# Shaping a minibinder for a DUF7792 domain, mutation by mutation

The target is a DUF7792 domain-containing protein from Pentapetalae.

Target sequence: MGEVEEKTIQDELTVTIQLADRVIKSAEEAESSKAECSEIARQVERLSKMLRSAARLATSTQWLYERPVRRIAADVTKNLDRALTLVRKCKHSGVLRQVFSITTAADFRKVLALLESSIGDLKWLVTIVDPDDINLTLLP

Starting minibinder: SELDELLEFYRRHKENPKVRAFMRDMFKEDLDYAKKLRKSGLSEEEARREMDRFQDELYRRYYEKMLALEEEVEAEEGEEGGE

The predicted pose of the binder on its target:
């Protein structure tokens, strides 16, 4: 039953925003790669702001842009999961950090690129949808 | 889905002005139809069903156009890279 299993777009975005908060909190608890984890937290905070903007847009239009918003949010969630996995590895300190720092740097660059791509997707969606046109969209 | 492929196409070629215009045209059609539905007097349920139907057809149509456009764009980018 599709309609029973289907979350509202607002509920889905709330879950994604909560995941972003978990990434930020985990990045703040890093004991290694602190500068890299701090940069991830900064980008995730930007992304969270964009997600909140998208949630307001989806609420005002309801079903109008639900499909593109939902699709982009799914990618954002996937990228946030990767970010969370990476920053959680930073809770280790000492020898592992020193031995694997080169590999960790490449992993951080990849995750940061994915987060920037997600921010770009959300900006593109918001830019194409004229807020003035959307203000005319509320259903009768 | 066709929307998934269209978004991946955009991501691969996001600096290409033809691709940016292509995606903008698609979403403009999306927006224009939604504005018509808002004025139609349909119930929310009816409008949602009709919007879903329209979007299925829109994304399928643009997916077919994307295949031809991608061939053109890749030829252009390959020619530039071959210099």
């Amino acid at each position: 039953m599709g309609e029973v299993e289907e979350k509202t777009i607002q509920d889905e975005l709330t879950v994604t925003i909560q995941l972003a908060d978990r990434v930020i909190k985990s990045a703040e608890e890093a004991e290694s790669s602190k500068a890299e984890c701090s940069e991830i937290a900064r980008q995730v905070e930007r992304l969270s702001k964009m997600l909140r903007s998208a949630a307001r847009l989806a609420t005002s239009t309801q079903w109008l842009y639900e499909r593109p918003v939902r699709r982009i949010a799914a990618d954002v969630t996937k990228n946030l999961d990767r970010a969370l996995t990476l920053v959680r590895k930073c809770k280790h300190s000492g020898v592992l950090r020193q031995v694997f720092s080169i590999t960790t740097a490449a992993d951080f660059r990849k995750v940061l690129a994915l987060l920037e791509s997600s921010i770009g997707d959300l900006k593109w969606l918001v830019t194409i949808v004229d807020p003035d046109d959307i203000n005319l969209t509320l259903l009768p | 889905s066709e929307l998934d492929e269209l978004l991946e196409f955009y991501r691969r070629h996001k600096e290409n002005p033809k691709v940016r215009a292509f995606m903008r045209d698609m979403f403009k059609e999306d927006l224009d139809y939604a504005k018509k539905l808002r004025k139609s007097g349909l119930s929310e349920e009816e409008a949602r069903r009709e919007m879903d139907r329209f979007q299925d057809e829109l994304y399928r149509r643009y997916y077919e156009k994307m295949l031809a456009l991608e061939e053109e764009v890749e030829a252009e980018e390959g020619e530039e890279g071959g210099e």

Every structure and every effect on binding described here comes from computation, with no experimental measurement behind it.

## 1. What does glutamate do in place of Leu3?

The variant ranks worse than the starting design, which remains the incumbent, the best design so far. Leu3, in the binder's first helix, only grazes the target's Arg67, Pro68 and Arg71. Glutamate might seem a natural partner for those arginines, yet the variant cannot be placed on the target with confidence. A nonpolar side chain may be a better neighbor for the proline ring and the arginines' hydrocarbon stems.

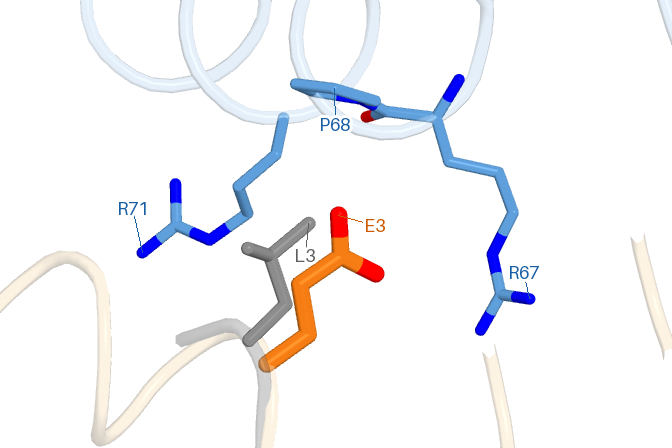
Glutamate in place of Leu3, overlaid on the earlier pose near Arg67, Pro68 and Arg71, with the old side chain gray, the new one orange and target residues blue. Throughout, dashed lines are the polar contacts of just the one model drawn; the text follows the consensus of the predictions, so the two can differ.

## 2. How do aspartate in place of Leu7 and tyrosine in place of Phe27 fare?

Together they are computed to be unfavorable. Leu7, in the first helix, rests against the target's Arg71 and Trp124, while Phe27, in the second, meets its Pro68, Trp124 and Ile128. The variant has no reliable pose. Both mutations bring polar groups into a largely hydrophobic contact, where shedding water is probably costly, but this variant cannot separate their effects.

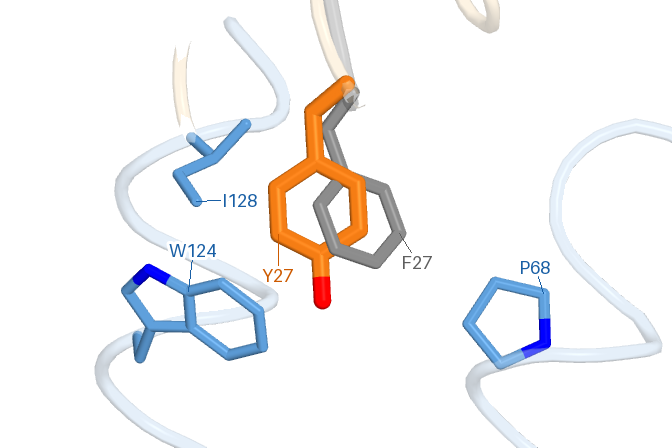
Tyrosine in place of Phe27, overlaid on the earlier pose with the target's Pro68, Trp124 and Ile128.

## 3. What follows from histidine in place of Tyr59?

Predicted affinity decreases. Tyr59, in the binder's third helix, lies against the target's Arg67, and with histidine the binding arrangement becomes uncertain. Tyrosine's broad, electron-rich ring is a good partner for arginine, and the smaller, more polar imidazole may be a poor substitute.

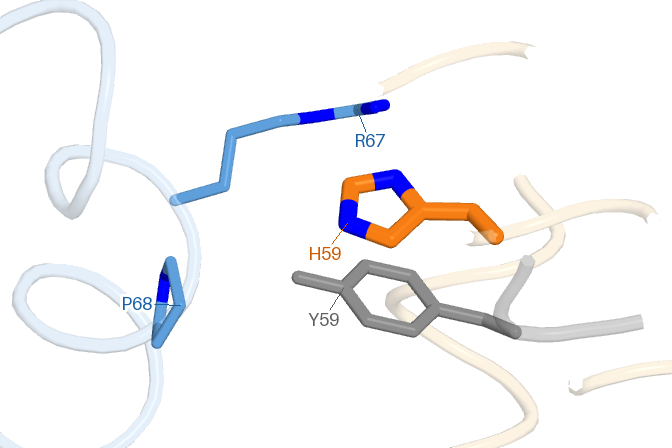
Histidine in place of Tyr59, with the target's Arg67 and Pro68.

## 4. Does glutamate in place of Asp56 matter?

It does: the variant scores below the incumbent. Asp56, in the third helix, forms a salt bridge with the target's Arg67. Glutamate keeps the charge and adds just a methylene, yet no dependable pose emerges. The bridge may depend on aspartate's shorter reach, though that is only an inference.

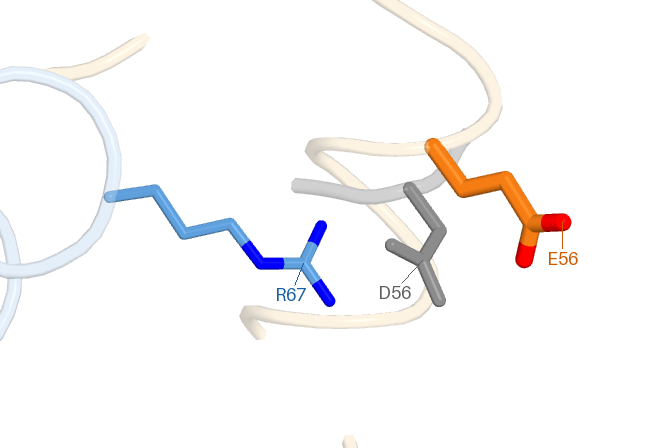
Glutamate in place of Asp56, beside the target's Arg67.

## 5. What about alanine in place of Glu8 and glutamine in place of Lys35?

The ranking is essentially unchanged, so the incumbent stays. Position 8 is in the first helix and position 35 in the second, and neither has a lasting contact with the target before or after. Removing this pair of charges appears to leave the interface indifferent.

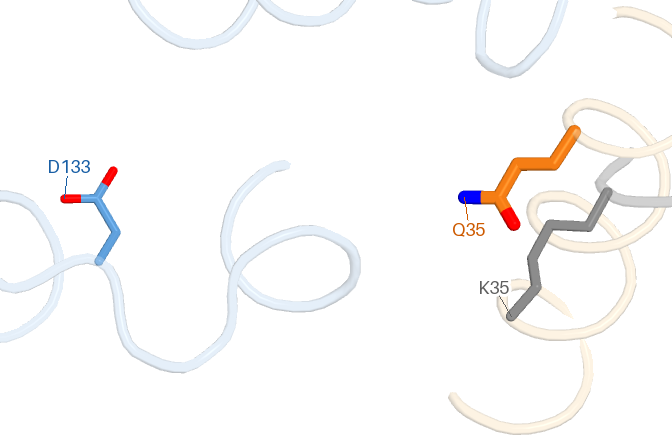
Glutamine in place of Lys35, with the target's Asp133.

## 6. How does asparagine in place of Asp30 compare?

This variant is predicted to bind better and becomes the incumbent. Asp30, in the second helix, has no persistent partner on the target, whereas Asn30 hydrogen-bonds to the backbone of the target's Leu64. An amide can donate a hydrogen bond to a backbone carbonyl, which a charged aspartate cannot. The binder also shifts its pose, so the gain may extend beyond that bond.

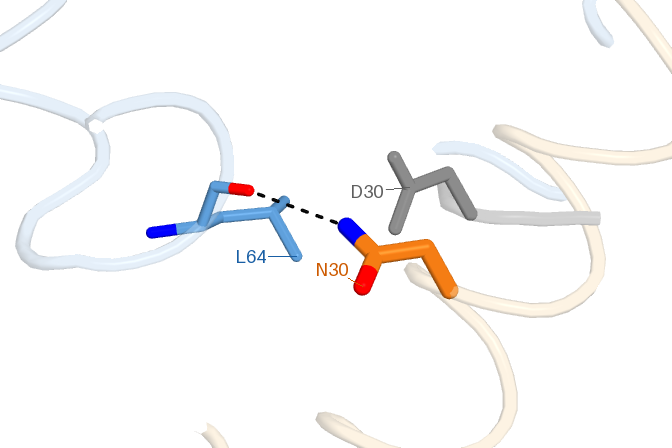
Asparagine in place of Asp30, next to the target's Leu64.

## 7. What does tyrosine in place of Phe27 do on its own?

It ranks far worse than the incumbent. In the shifted pose, the binder's Phe27 nestles among the target's Tyr65, Pro68, Trp124 and Ile128. Adding only a hydroxyl leaves the complex without a trustworthy pose, which suggests a snug, nonpolar site that tolerates polar atoms poorly. This mutation could account for variant 2's result, although aspartate at position 7 remains untested alone.

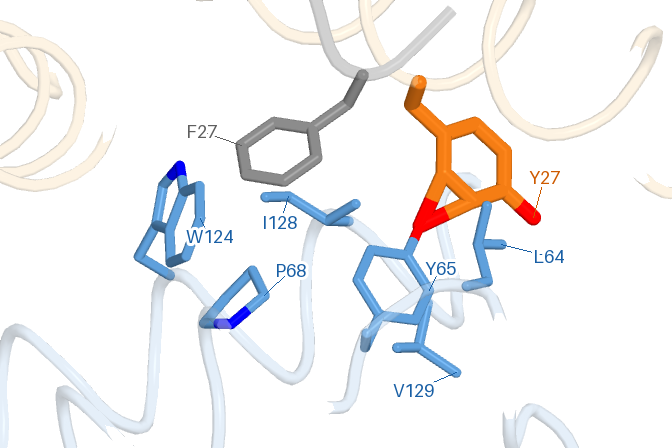
Tyrosine in place of Phe27, among the target's Leu64, Tyr65, Pro68, Trp124, Ile128 and Val129.

## 8. What comes of arginine in place of Lys14?

Predicted affinity increases, and the mutation joins Asn30 in the incumbent. Lys14, in the loop after the first helix, does not engage the target consistently. Arg14 forms a salt bridge with the target's Asp121, hydrogen-bonds to the backbone of its Ser117 and lies over its Gly120. Since the charge is the same, the advantage probably comes from arginine's longer reach and its flat head, which can donate hydrogen bonds in several directions.

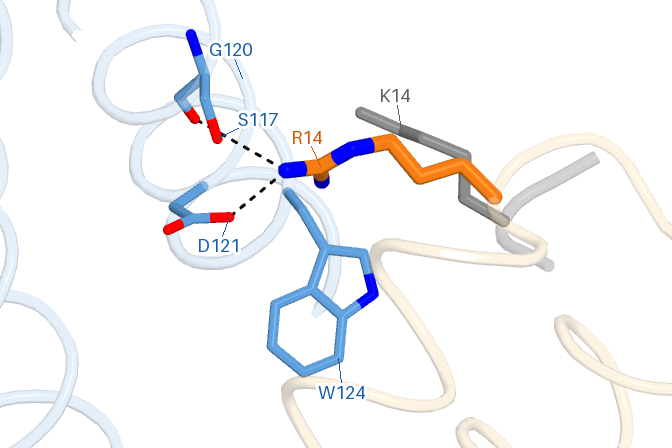
Arginine in place of Lys14, with the target's Ser117, Gly120, Asp121 and Trp124.

## 9. And arginine in place of Leu3?

The variant scores far below the incumbent. The binder's Leu3 now sits against the target's Arg67 and Pro68, and with arginine there the model finds no convincing placement. Repulsion from the target's arginines may contribute, but glutamate also ranked worse here. Losing leucine's compact hydrophobic contact is the explanation that fits both.

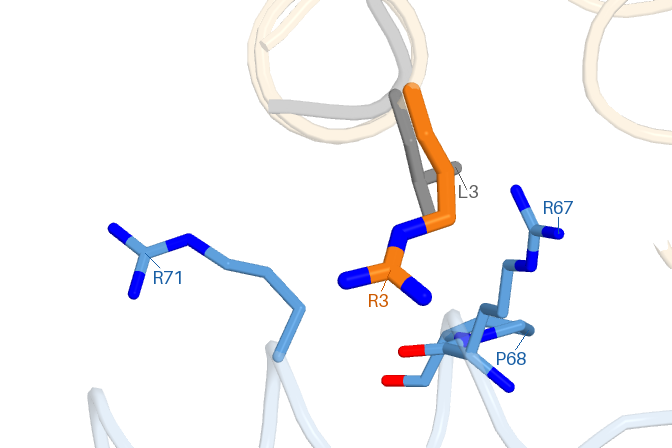
Arginine in place of Leu3, overlaid on the earlier pose near the target's Arg67, Pro68 and Arg71.

## 10. How does histidine in place of Phe27 fare?

It is computed to be strongly unfavorable. His27 still touches the target's Tyr65 and Ile128, and adds hydrogen bonds to Tyr65 and the Ile128 backbone, while the binder's Asn30 settles against the target's Leu64. However, phenylalanine's contacts with the target's Pro68 and Trp124 are gone. New hydrogen bonds apparently cannot repay the lost hydrophobic packing, and like tyrosine, histidine seems too polar for this site.

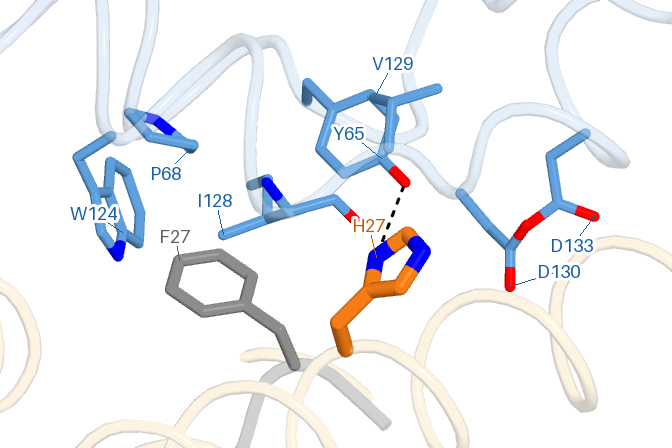
Histidine in place of Phe27, with the target's Tyr65, Pro68, Trp124, Ile128, Val129, Asp130 and Asp133.

## 11. What happens with glutamate in place of Gln55?

The variant is predicted to bind worse. Gln55, in the third helix, hydrogen-bonds to the backbone of the target's Leu64, while Glu55 merely leans on the target's Arg67. The binder's Asn30 loses its own bond to Leu64 as well. Its Leu31 trades the target's Asp133 for Val129, and its Lys35 leaves the target's Leu136. As at position 30, this stretch of target backbone seems to prefer an amide donor to a carboxylate.

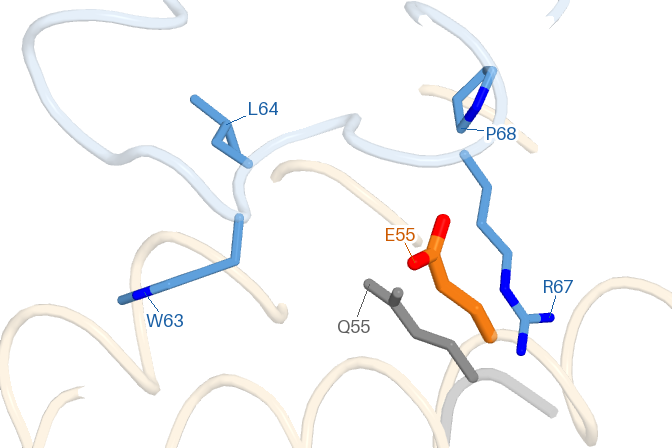
Glutamate in place of Gln55, with the target's Trp63, Leu64, Arg67 and Pro68.

## 12. What do aspartate in place of Ser1 and phenylalanine in place of Met23 do?

The pair scores above the incumbent, and both mutations are carried forward. At the binder's N-terminus, neither serine nor aspartate holds a steady target contact in this comparison. In the second helix, Phe23 lies against the target's Trp124, as Met23 did. A rigid aromatic ring may fit the tryptophan better than a flexible methionine, but neither mutation is tested alone, so the credit stays with the pair.

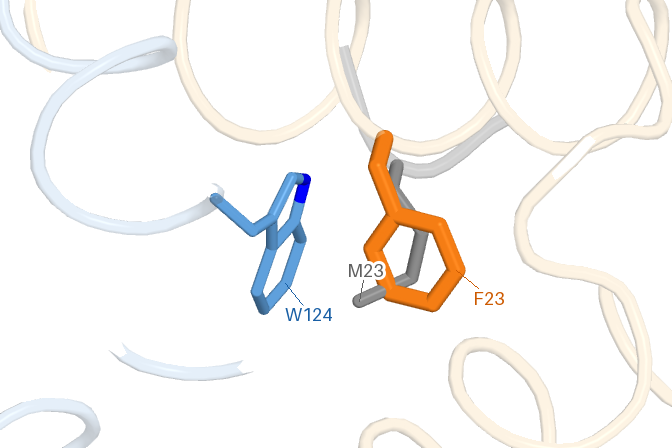
Phenylalanine in place of Met23, beside the target's Trp124.

## 13. What is the effect of alanine in place of Tyr10?

The mutation is computed to be favorable and enters the incumbent. Tyr10, in the first helix, touches the target's Trp124, and the much smaller alanine still does. The gains appear nearby: the binder's Arg14 now rests on Trp124, and its Arg20 hydrogen-bonds to the target's Thr127 and contacts Ile128. Removing the bulky ring plausibly makes room for these neighbors to close in.

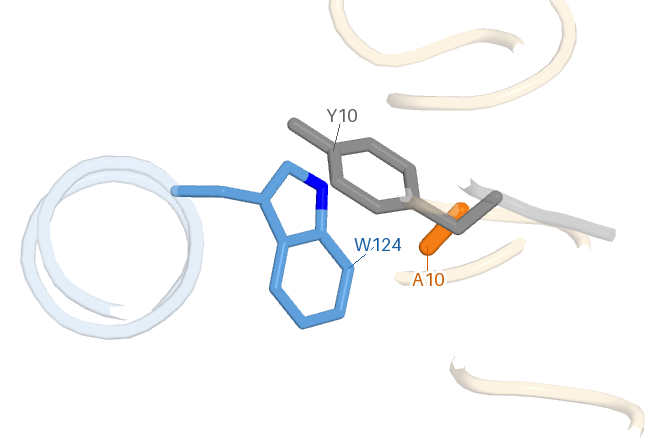
Alanine in place of Tyr10, beside the target's Trp124.

## 14. How does arginine in place of Leu31 compare?

It ranks about level with the incumbent and is not kept. Leu31, in the second helix, contacts the target's Asp133 and Thr137, while Arg31 forms salt bridges with its Asp130 and Asp133. Meanwhile, the binder's Gln55 loses its bond to the target's Leu64 backbone, and the binder's Ala34 moves from Leu64 to the target's Trp63. The charge suits this acidic patch, but the losses may cancel the benefit.

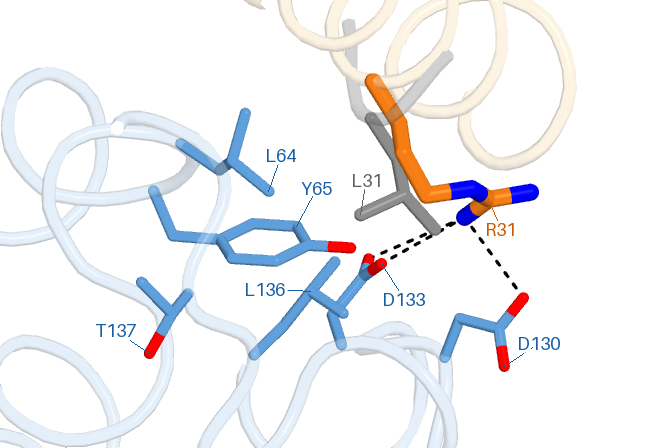
Arginine in place of Leu31, with the target's Leu64, Tyr65, Asp130, Asp133, Leu136 and Thr137.

## 15. What about phenylalanine in place of Leu3 and asparagine in place of Asp4?

Predicted affinity falls with this pair of first-helix mutations. Phe3 keeps leucine's contacts with the target's Pro68 and Arg71 but misses Arg67. Asn4 still touches Arg71, with a hydrogen bond replacing aspartate's salt bridge. A salt bridge that the binder's Asp1 makes to Arg71 in the incumbent also disappears, and the binder's Arg14 lets go of the target's Ser117 and Trp124. Either a poorly fitting ring or the lost charge could be responsible.

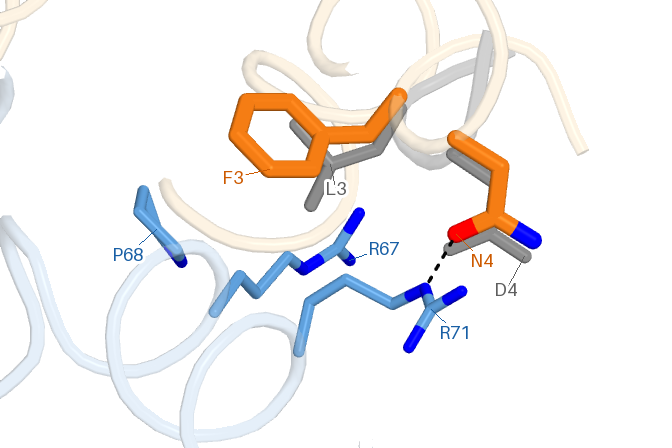
Phenylalanine in place of Leu3 and asparagine in place of Asp4, with the target's Arg67, Pro68 and Arg71.

## 16. Does arginine in place of Asp52 make a difference?

Predicted binding hardly changes, and the incumbent stands. Asp52, in the third helix, only brushes the target's Arg67, and Arg52 hydrogen-bonds to that residue through the binder's backbone. A main-chain contact needs no particular side chain, which may explain why even a charge reversal is tolerated.

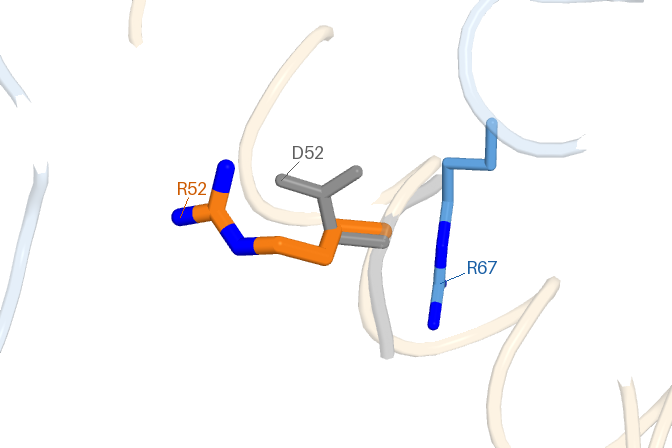
Arginine in place of Asp52, near the target's Arg67.

## 17. What follows from proline in place of Leu3 and arginine in place of Ala47?

The variant ranks far below the incumbent. The binder's Leu3 spans the target's Arg67, Pro68 and Arg71, while Ala47, in the third helix, just skims the target's Trp63. With both replaced, the pose is too uncertain to interpret. Proline gives up leucine's reach and may distort the start of the helix, and arginine may crowd the tryptophan, but their shares are unknown.

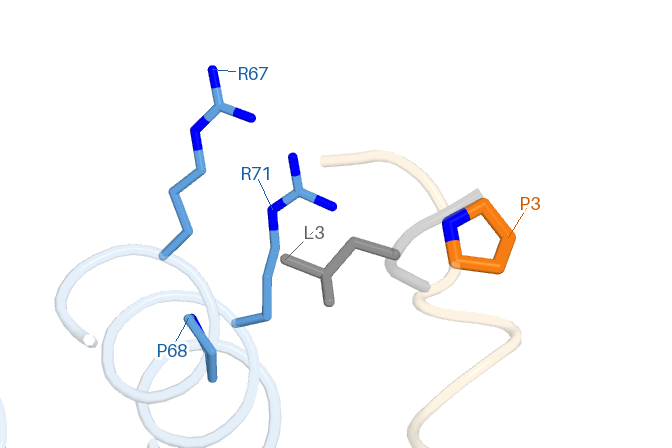
Proline in place of Leu3, overlaid on the earlier pose near the target's Arg67, Pro68 and Arg71.

## 18. What does lysine in place of Arg53 do?

The variant scores about the same and is not adopted. Neither side chain at this third-helix position keeps in contact with the target, and the charge is conserved. The binder's Gln55 gains a hydrogen bond to the target's Arg67, with no evident effect on the ranking.

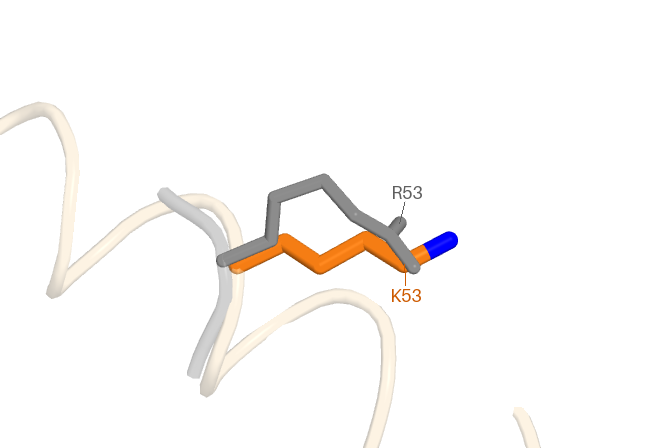
Lysine in place of Arg53, with no target residue close enough to be drawn.

## 19. How do methionine in place of Arg24 and arginine in place of Lys35 fare?

These second-helix mutations are computed to be neutral together, so the incumbent remains. Met24 touches the target's Ile128 as Arg24 did, suggesting that a long aliphatic stretch serves either way. Position 35 stays peripheral, glancing off the target's Leu136 instead of Thr137. The binder's Arg20 loses its bond to the target's Thr127, and its Phe27 loses touch with the target's Pro68. The contacts do not explain why these losses go unpenalized.

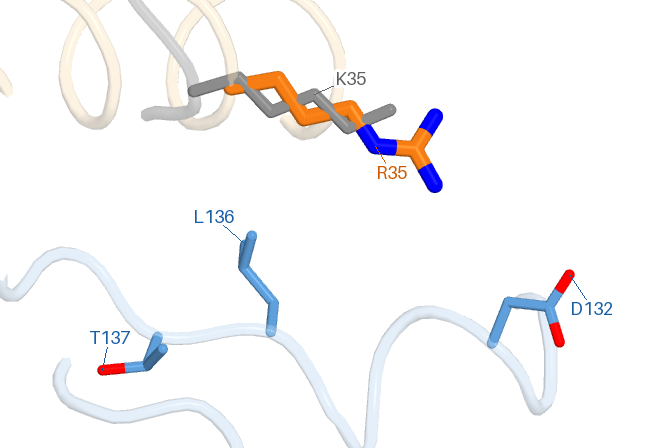
Arginine in place of Lys35, with the target's Asp132, Leu136 and Thr137.

## What does this target want from a binder?

The best design is variant 13, which carries Asp1, Ala10, Arg14, Phe23 and Asn30. It ranks far better than the start, and its interface is predicted with confidence.

Final minibinder: DELDELLEFARRHRENPKVRAFFRDMFKENLDYAKKLRKSGLSEEEARREMDRFQDELYRRYYEKMLALEEEVEAEEGEEGGE

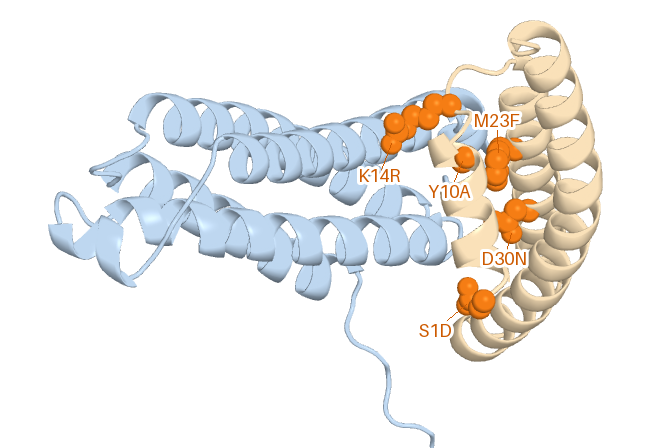
The final complex, with the target pale blue, the binder pale orange and side chains that differ from the start as orange spheres.

The predictions favor a hydrophobic center around the target's Trp124. The binder's Phe27 reaches that residue along with Tyr65, Pro68, Leu125 and Ile128, and is flanked by the binder's Leu7 and Phe23. A small residue at binder position 10 is preferred to tyrosine, apparently because it lets the binder's Arg14 and Arg20 approach.

Around that center, the predictions favor well-matched polar partners. Amides at binder positions 30 and 55 bond to the target's Leu64 backbone, and arginines at 11 and 14 pair with its Asp121. The target's Arg71 is met by the binder's Asp1 and Asp4, and its Arg67 by the binder's Asp56 and Tyr59, with the binder's Leu3 touching both arginines. Farther out, the binder's Arg48 bridges to the target's Glu6 and Glu66, though no variant tests it.

The predictions argue against polar rings at position 27, either charge at 3, acids at 30 or 55, glutamate at 56 and histidine at 59. They are more forgiving of the changes tried at 8, 24, 31, 35, 52 and 53. Overall, they favor adding hydrogen bonds and salt bridges where the existing packing and backbone bonds stay intact.